# Antibody Fv designs against a Rathayibacter PLAT domain-containing protein

The target is a PLAT domain-containing protein from an unclassified Rathayibacter.

Target sequence: METDRDVVAILSLNANADDDGGHVEATLARPALPTAITFECLGDGVIDLEIGSLSTAGGPTTRTTTTLEAIDCADGPHEIDPASLGEKPISTVEATASNADGDTAWFLTIHGDINAS

Starting Fv (heavy chain H: and light chain L:, each numbered sequentially): VH: DVQLQESGPSLVKPSQTLSLTCSVTGDSVSRGIWSWIRKFPGNRLEYMGYVDSGGDTYYNPSLKSRISITRDTSKNQYYLDLNSVTTEDTATYYCANFHLEYWGQGTLVTVSA VL: DIVLTQSPATLSVTPGNSVSLSCRASQSIGNYLHWYQQKSHESPRLLIKYVKYRASGIPSRFSGSGSGTDFTLSINSVETEDFGMYFCQQSDNLPLTFGGGTKLEIK

The predicted pose of the binder on its target:
Amino acid sequence: METDRDVVAILSLNANADDDGGHVEATLARPALPTAITFECLGDGVIDLEIGSLSTAGGPTTRTTTTLEAIDCADGPHEIDPASLGEKPISTVEATASNADGDTAWFLTIHGDINAS
Amino acid sequence: DVQLQESGPSLVKPSQTLSLTCSVTGDSVSRGIWSWIRKFPGNRLEYMGYVDSGGDTYYNPSLKSRISITRDTSKNQYYLDLNSVTTEDTATYYCANFHLEYWGQGTLVTVSA
Amino acid sequence: DIVLTQSPATLSVTPGNSVSLSCRASQSIGNYLHWYQQKSHESPRLLIKYVKYRASGIPSRFSGSGSGTDFTLSINSVETEDFGMYFCQQSDNLPLTFGGGTKLEIK
């Protein structure tokens, strides 16, 4: 399975209703150019997602943010355009889920190319 | 379980270079992004800069000509050098991770003749 | 640089009462606003990240709200251990910047 090879970050959370979906951030072990992004949430509800990244490698620091609304958890894994985290190698990533009904569990998997810088 | 600890001189003379070490345990300085911050008398905090996993750096423009942040991955340490100090550089210096969640204990550096 | 302005500079409160601390950014910073507590002779302690998410181990009496340029840290039923300095910090743009702080002291 290609998903285990090239994985550069996994952001996941089990959030109760008080957390409104929750927030997770990570620093990548090495800068990487995003090549695939998937998001999955459990259950059959709907959730909003904001993802963000910071590129610190080579040249000026650049922040990219993308908001995705009304993700249907019943549809299984959602493919997100890698450009949603930018077109340069990234050093950090964060995800904020919101508008979840009750308790939720979700994870965001990022594949990347560590040789693209 | 990530722990950071600053070390270095507590007194530096004007015009000299202030040199500090951050020792990291529970994580590797070869991964991630590692920061220096200082707090002046009067409770003003200033972000100084970072070094990332590839050895690339960011420096606050207010310090760009005087600051250098380096690392030694074999010792799991990273360093701050601040050149040409004046009494205005008297502050408590902290090392921290990029998200500023883990901080060292801080070390007061006084710049005085 | 993004300037964060905190008010009031000092807030005197009797333990058990609730307080709100204000932070205003010089431009929109989205949700990239964080709150720290610092007691005398200690390093800063992260309280709230990304406006409203409590850091690990932070009591539920701490909460945050706001968006864009105006942000609030609320402390319900202040306890004696809560006295000290409170700073907001933005991570929307480099350099990272901090507010000037609010001192929370016993009335």

All structures and binding outcomes here are computed by a model, and none is measured.

Design 1. Predicted affinity after H:R31K, H:Y50R and L:Y32S is sharply reduced from the start. In the starting Fv, H:R31 (CDR-H1) rests on target A29 and H:Y50 (CDR-H2) on target T56. L:Y32 (CDR-L1) lies across target R63, T65 and E94 and hydrogen-bonds to the last. Serine probably cannot cover that surface, but the variant has no reliable pose and no edit can be singled out.

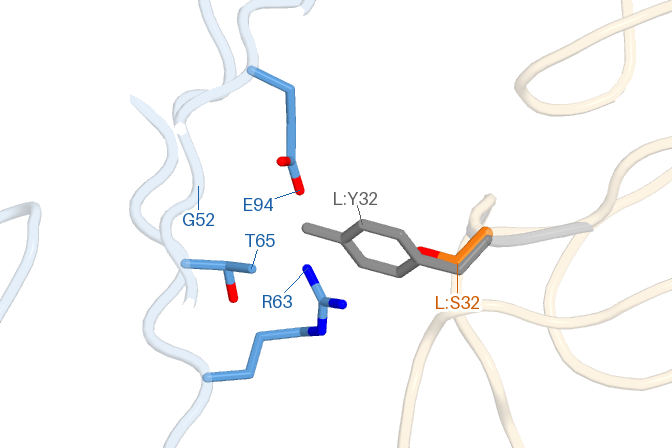
L:Y32S laid onto the earlier pose near target R63, T65 and E94, with the old side chain gray, the new one orange and target residues blue. Only one of the repeated predictions is pictured each time, with dashes for its possible hydrogen bonds; the text follows the consensus of the predictions, so the two can differ.

Design 2. Compared with the current lead, still the starting Fv, the binder carrying H:H99F, L:Y32S and L:D92R shows a large predicted loss of affinity. H:H99 (CDR-H3) sits against target E25 and T92, and the backbone of L:D92 (CDR-L3) hydrogen-bonds to target R63. An arginine there could repel that residue, and the L:Y32 ring is again missing. With no dependable pose, both explanations are tentative.

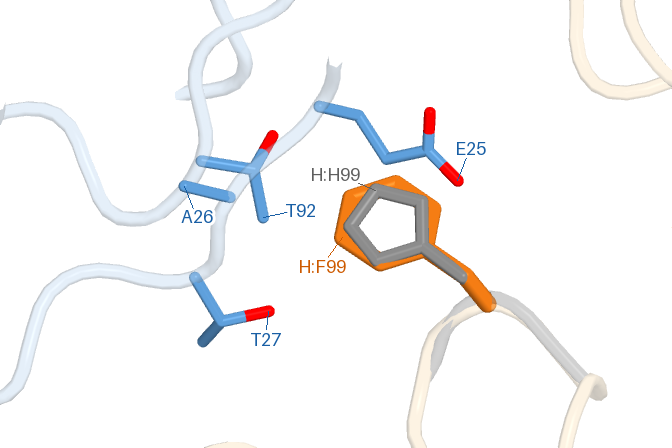
H:H99F laid onto the earlier pose beside target E25, A26, T27 and T92.

Design 3. Introducing H:I33T, H:Y50F and H:S53M is expected to lower binding greatly. In the current lead, H:I33 (CDR-H1) leans on target T27, H:Y50 on target T56, and H:S53 (CDR-H2) hydrogen-bonds to the backbone of target A29. Threonine offers less nonpolar surface than isoleucine, and methionine lacks serine's hydroxyl. Either could matter, but the model cannot place the variant confidently.

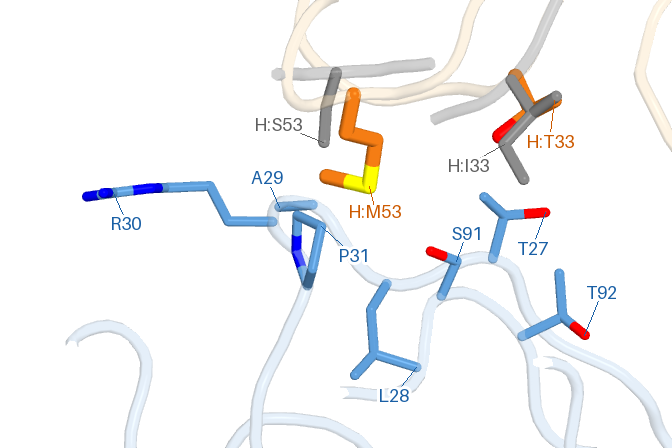
H:S53M and H:I33T laid onto the earlier pose near target T27, A29 and T92.

Design 4. The modelled grip of the H:S30T, H:G32K and H:D52L variant loosens greatly. H:S30 and H:G32 (CDR-H1) only brush the target around A29, whereas H:D52 (CDR-H2) hydrogen-bonds to target T56. Leucine cannot make that bond, and lysine adds bulk and charge. The pose is too uncertain to separate these effects.

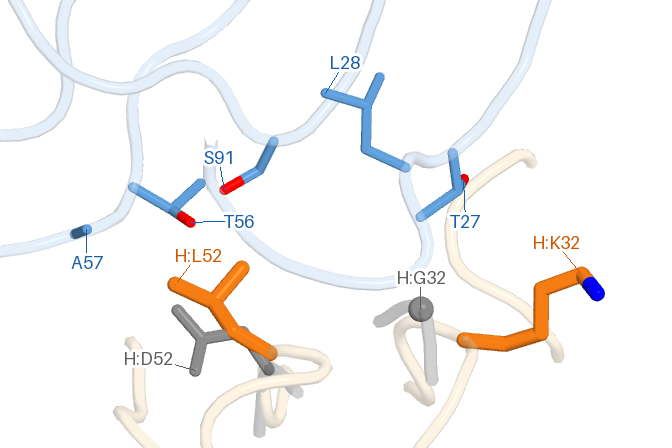
H:D52L and H:G32K laid onto the earlier pose near target T27, L28 and T56.

Design 5. Predicted affinity after H:D56L, L:K52R and L:L94P is much reduced. In the current lead, H:D56 (CDR-H2) skims target T56 through G58, L:K52 (CDR-L2) forms a salt bridge with target D20, and L:L94 (CDR-L3) rests on target T61. Arginine keeps the charge, while proline could distort its loop, but again no trustworthy pose emerges.

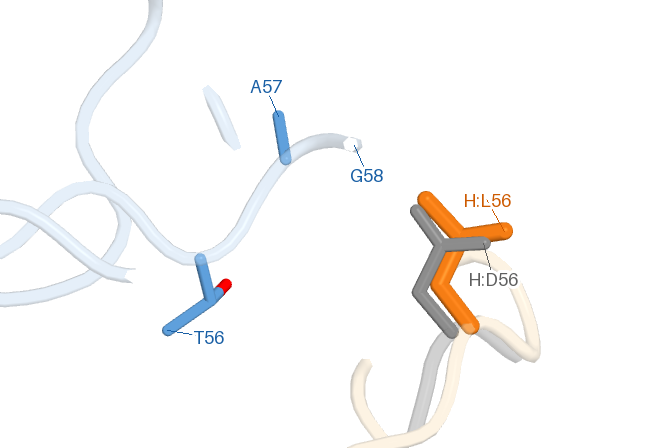
H:D56L near target T56, A57 and G58.

Design 6. Compared with the current lead, the binder carrying L:L94E shows a predicted gain in affinity. Glutamate keeps leucine's packing against target T61 and adds a hydrogen bond, suggesting that this threonine suits a polar neighbor. H:Y50 also bonds to target T61, L:Y50 (CDR-L2) settles against target E25, and H:E101 no longer sits close to that like charge. L:N31 loses its bond to target E50. This design becomes the current lead.

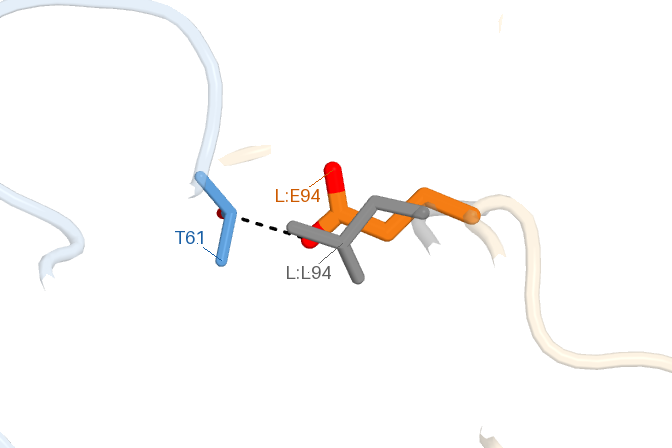
L:L94E beside target T61.

Design 7. Introducing H:R31G, H:H99F and L:N31R is predicted to raise binding. H:G31 gives up arginine's packing on target A29, while H:F99 extends histidine's contact with target E25 to A26 and T92. In CDR-L1, asparagine only grazed target E50, but L:R31 forms salt bridges with target E50 and E94 and hydrogen-bonds to T96. H:D52 and H:D56 gain packing on target T56 and A57, and L:D92 gains a salt bridge with target R63. A positive charge plausibly suits the acidic patch, though credit cannot be divided. All three edits carry forward, so H:H99F alone is unlikely to explain design 2.

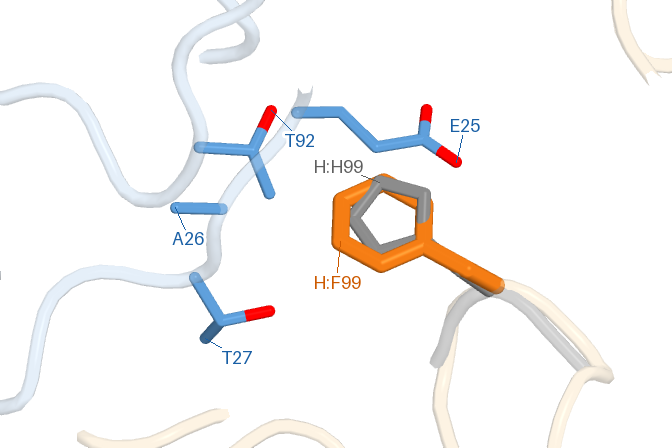
H:H99F beside target E25, A26, T27 and T92.

Design 8. The modelled grip of the H:I33Q variant loosens greatly. Isoleucine packs on target T27, whereas glutamine makes only glancing contact with T27, S91 and T92. H:D52 and H:D56 also lose contacts with the target loop from T56 to G58. A branched, nonpolar side chain seems to help seat the heavy chain, which would also fit H:I33T in design 3.

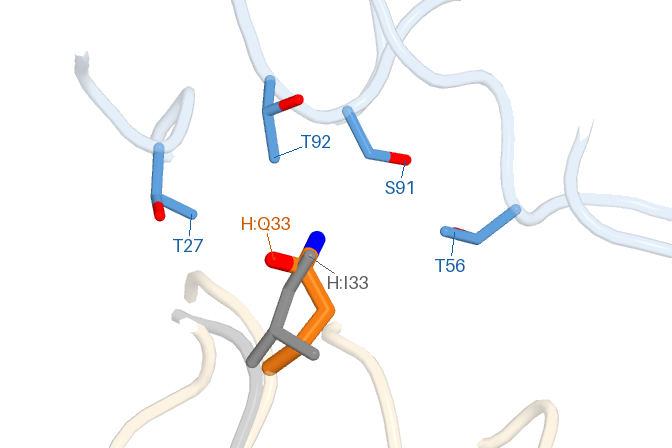
H:I33Q among target T27, T56, S91 and T92.

Design 9. Predicted affinity after H:G54P, H:F99L and L:Y53R is sharply reduced. H:P54 (CDR-H2) presses on target P31, which glycine hardly reached. H:L99 keeps target E25 but loses A26 and T92. L:R53 (CDR-L2) retains tyrosine's contacts with target G22 and H23, trading T96 for a bond to the D19 backbone. Despite new bonds elsewhere, H:D52 and H:D56 again lose contacts with the target loop. The missing rings or a stiffer CDR-H2 could be responsible.

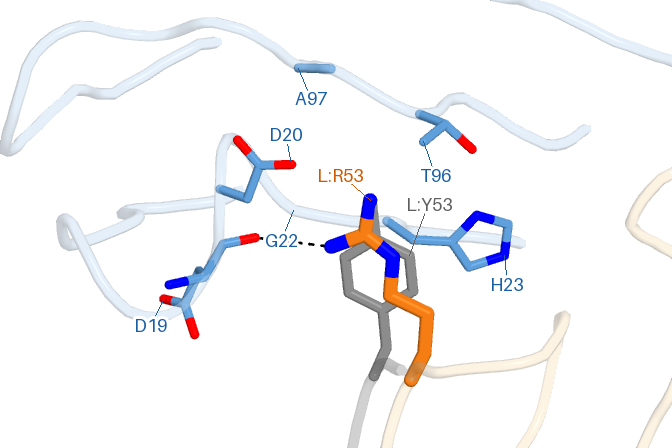
L:Y53R near target D19, G22, H23 and T96.

Design 10. Compared with the current lead, the binder carrying L:S91F shows a predicted loss of affinity. This CDR-L3 position keeps its backbone hydrogen bond to target R63, and the ring adds no packing on the target. Neighboring L:D92 loses its own backbone bond, H:F99 slips off target A26, and L:Y50 switches its hydrogen bond from target E25 to E94. The extra bulk probably displaces nearby residues, and a new salt bridge from L:K49 to target E25 does not compensate.

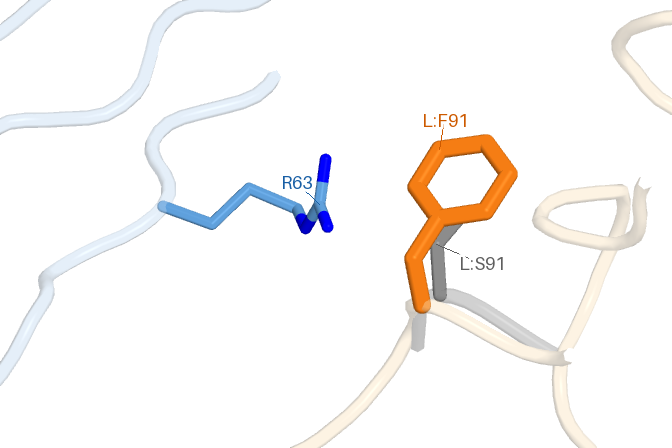
L:S91F beside target R63.

Design 11. Introducing L:E94Q is expected to leave binding about the same. Glutamine gives up glutamate's hydrogen bond and packing at target T61, and L:D92 loses its salt bridge with target R63. The contacts do not explain this tolerance. The gain in design 6 may owe more to replacing leucine with a polar residue than to one bond. The current lead keeps L:E94.

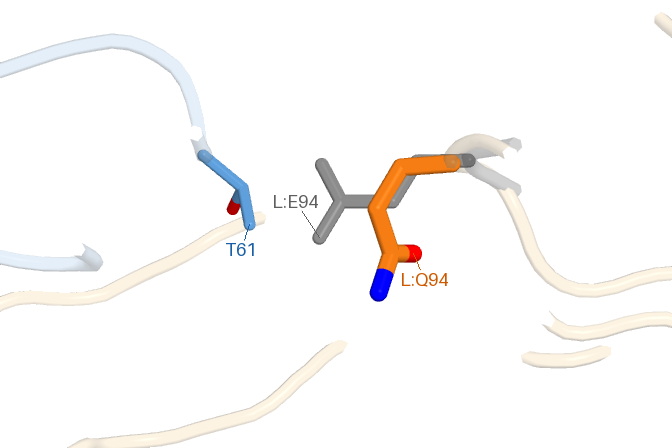
L:E94Q beside target T61.

Design 12. The modelled grip of the L:K49M, L:Y53H and L:D92N variant loosens. At framework position L:49, methionine packs on target H23, which lysine only brushed, but removes a positive charge near target E25. L:H53 holds target G22 and H23 without reaching T96. L:N92 loses aspartate's salt bridge and backbone bond to target R63. Any of these losses could contribute.

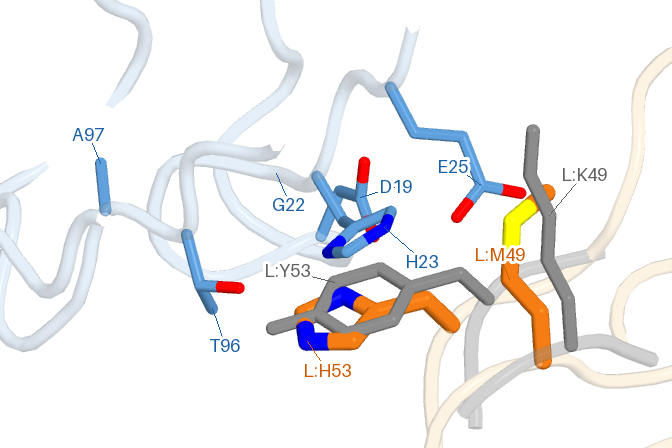
L:Y53H and L:K49M near target G22, H23, E25 and T96.

Design 13. Predicted affinity after L:D92N alone is essentially unchanged. Asparagine again drops the salt bridge and backbone bond to target R63, so these appear dispensable. The loss in design 12 therefore more likely comes from L:K49M, L:Y53H or the combination. The current lead keeps L:D92.

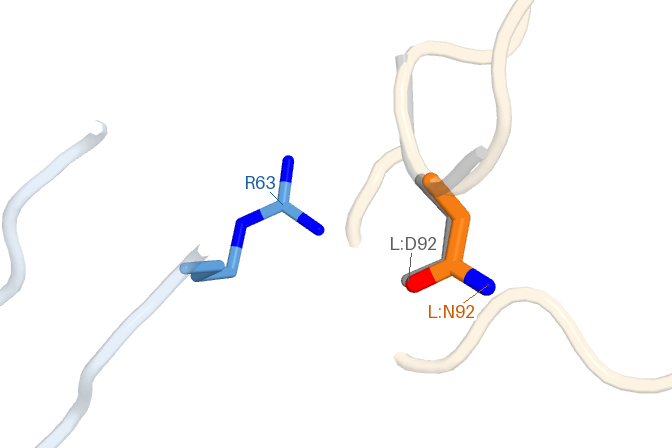
L:D92N beside target R63.

Design 14. Compared with the current lead, the binder carrying H:Y50S, H:F99I and L:S91F shows a large predicted loss of affinity. The edits remove the rings that rest on target T56 and on target E25, A26 and T92, and repeat the unfavorable edit of design 10. Lost packing is a plausible cause, but no reliable pose is available to check.

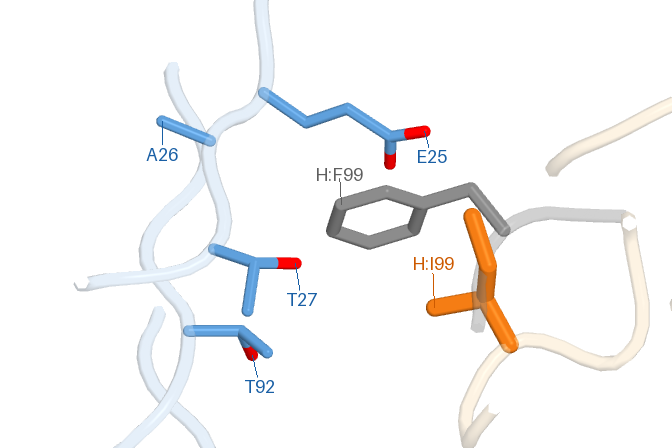
H:F99I near target E25, A26, T27 and T92.

Design 15. Introducing H:G32Q, H:Y50F and L:R31K is predicted to raise binding. H:Q32, like glycine, only grazes target T27. H:F50 stays on target T56 but gives up the hydroxyl's bond to T61. L:K31 preserves arginine's salt bridges with target E50 and E94 and its bond to T96. H:S53 gains a hydrogen bond to the backbone of target L28, though the contacts do not reveal which edit helps. All three edits enter the current lead.

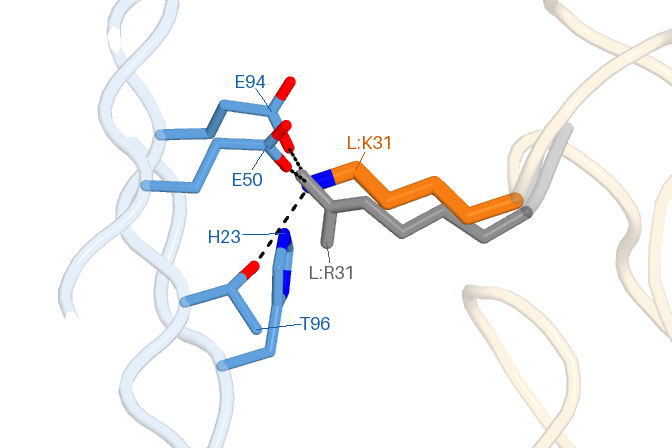
L:R31K among target H23, E50, E94 and T96.

Design 16. The modelled grip of the L:Y53D variant loosens. Tyrosine spans target G22, H23 and T96, while aspartate scarcely reaches H23 and brings a negative charge toward an acidic surface. Arginine and histidine here also lose target T96, in designs with other edits, so the reach of the tyrosine ring probably matters.

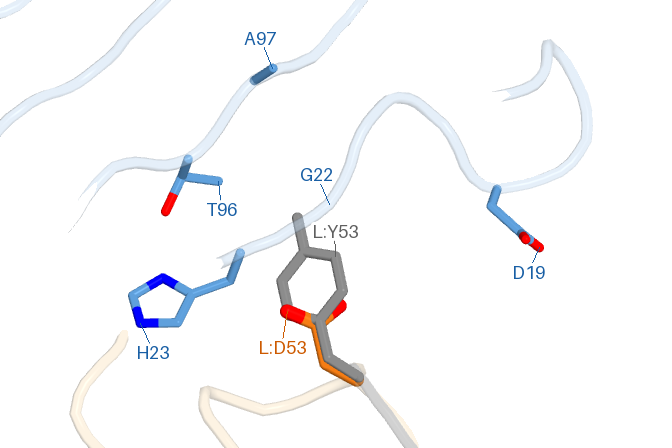
L:Y53D near target D19, G22, H23 and T96.

The best overall is design 15, with a confidently modelled interface and much stronger predicted binding than the start. Relative to the starting Fv, it carries H:R31G, H:G32Q, H:Y50F, H:H99F, L:N31K and L:L94E.

Final sequence: VH: DVQLQESGPSLVKPSQTLSLTCSVTGDSVSGQIWSWIRKFPGNRLEYMGFVDSGGDTYYNPSLKSRISITRDTSKNQYYLDLNSVTTEDTATYYCANFFLEYWGQGTLVTVSA VL: DIVLTQSPATLSVTPGNSVSLSCRASQSIGKYLHWYQQKSHESPRLLIKYVKYRASGIPSRFSGSGSGTDFTLSINSVETEDFGMYFCQQSDNEPLTFGGGTKLEIK

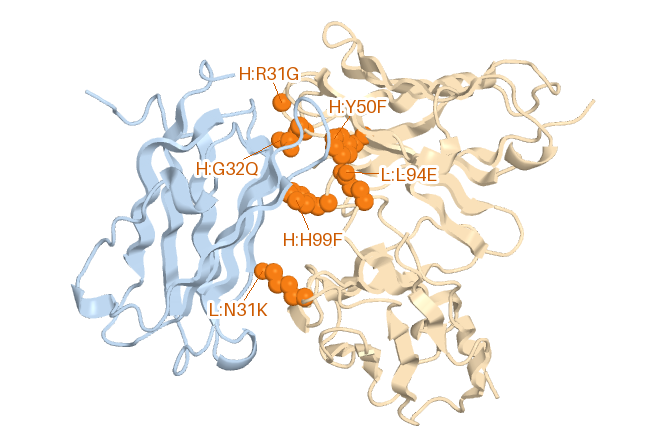
The final complex, with the target pale blue, the binder pale orange and the side chains that differ from the start as orange spheres.

For this target, the predictions favor nonpolar and aromatic packing alongside well-placed charges. The clearest single-edit evidence supports isoleucine at H:33 against target T27, tyrosine at L:53 across target G22, H23 and T96, a small residue at L:91, and glutamate or glutamine at L:94 beside target T61. Grouped edits suggest lysine or arginine at L:31 for target E50 and E94, phenylalanine at H:99 over target E25, A26 and T92, and rings at H:50 and L:32 for target T56 and R63.

The best model also retains the polar H:D52, H:S53 and H:D56, the salt bridge from L:K52 to target D20, and the untested rings of H:F98 on target L54 and T92 and L:Y50 on target H23 and E25. The charge at L:92 appears optional. The predictions argue against glutamine at H:33, bulk at L:91, aspartate at L:53 and, less certainly, replacing the other interface rings with smaller side chains.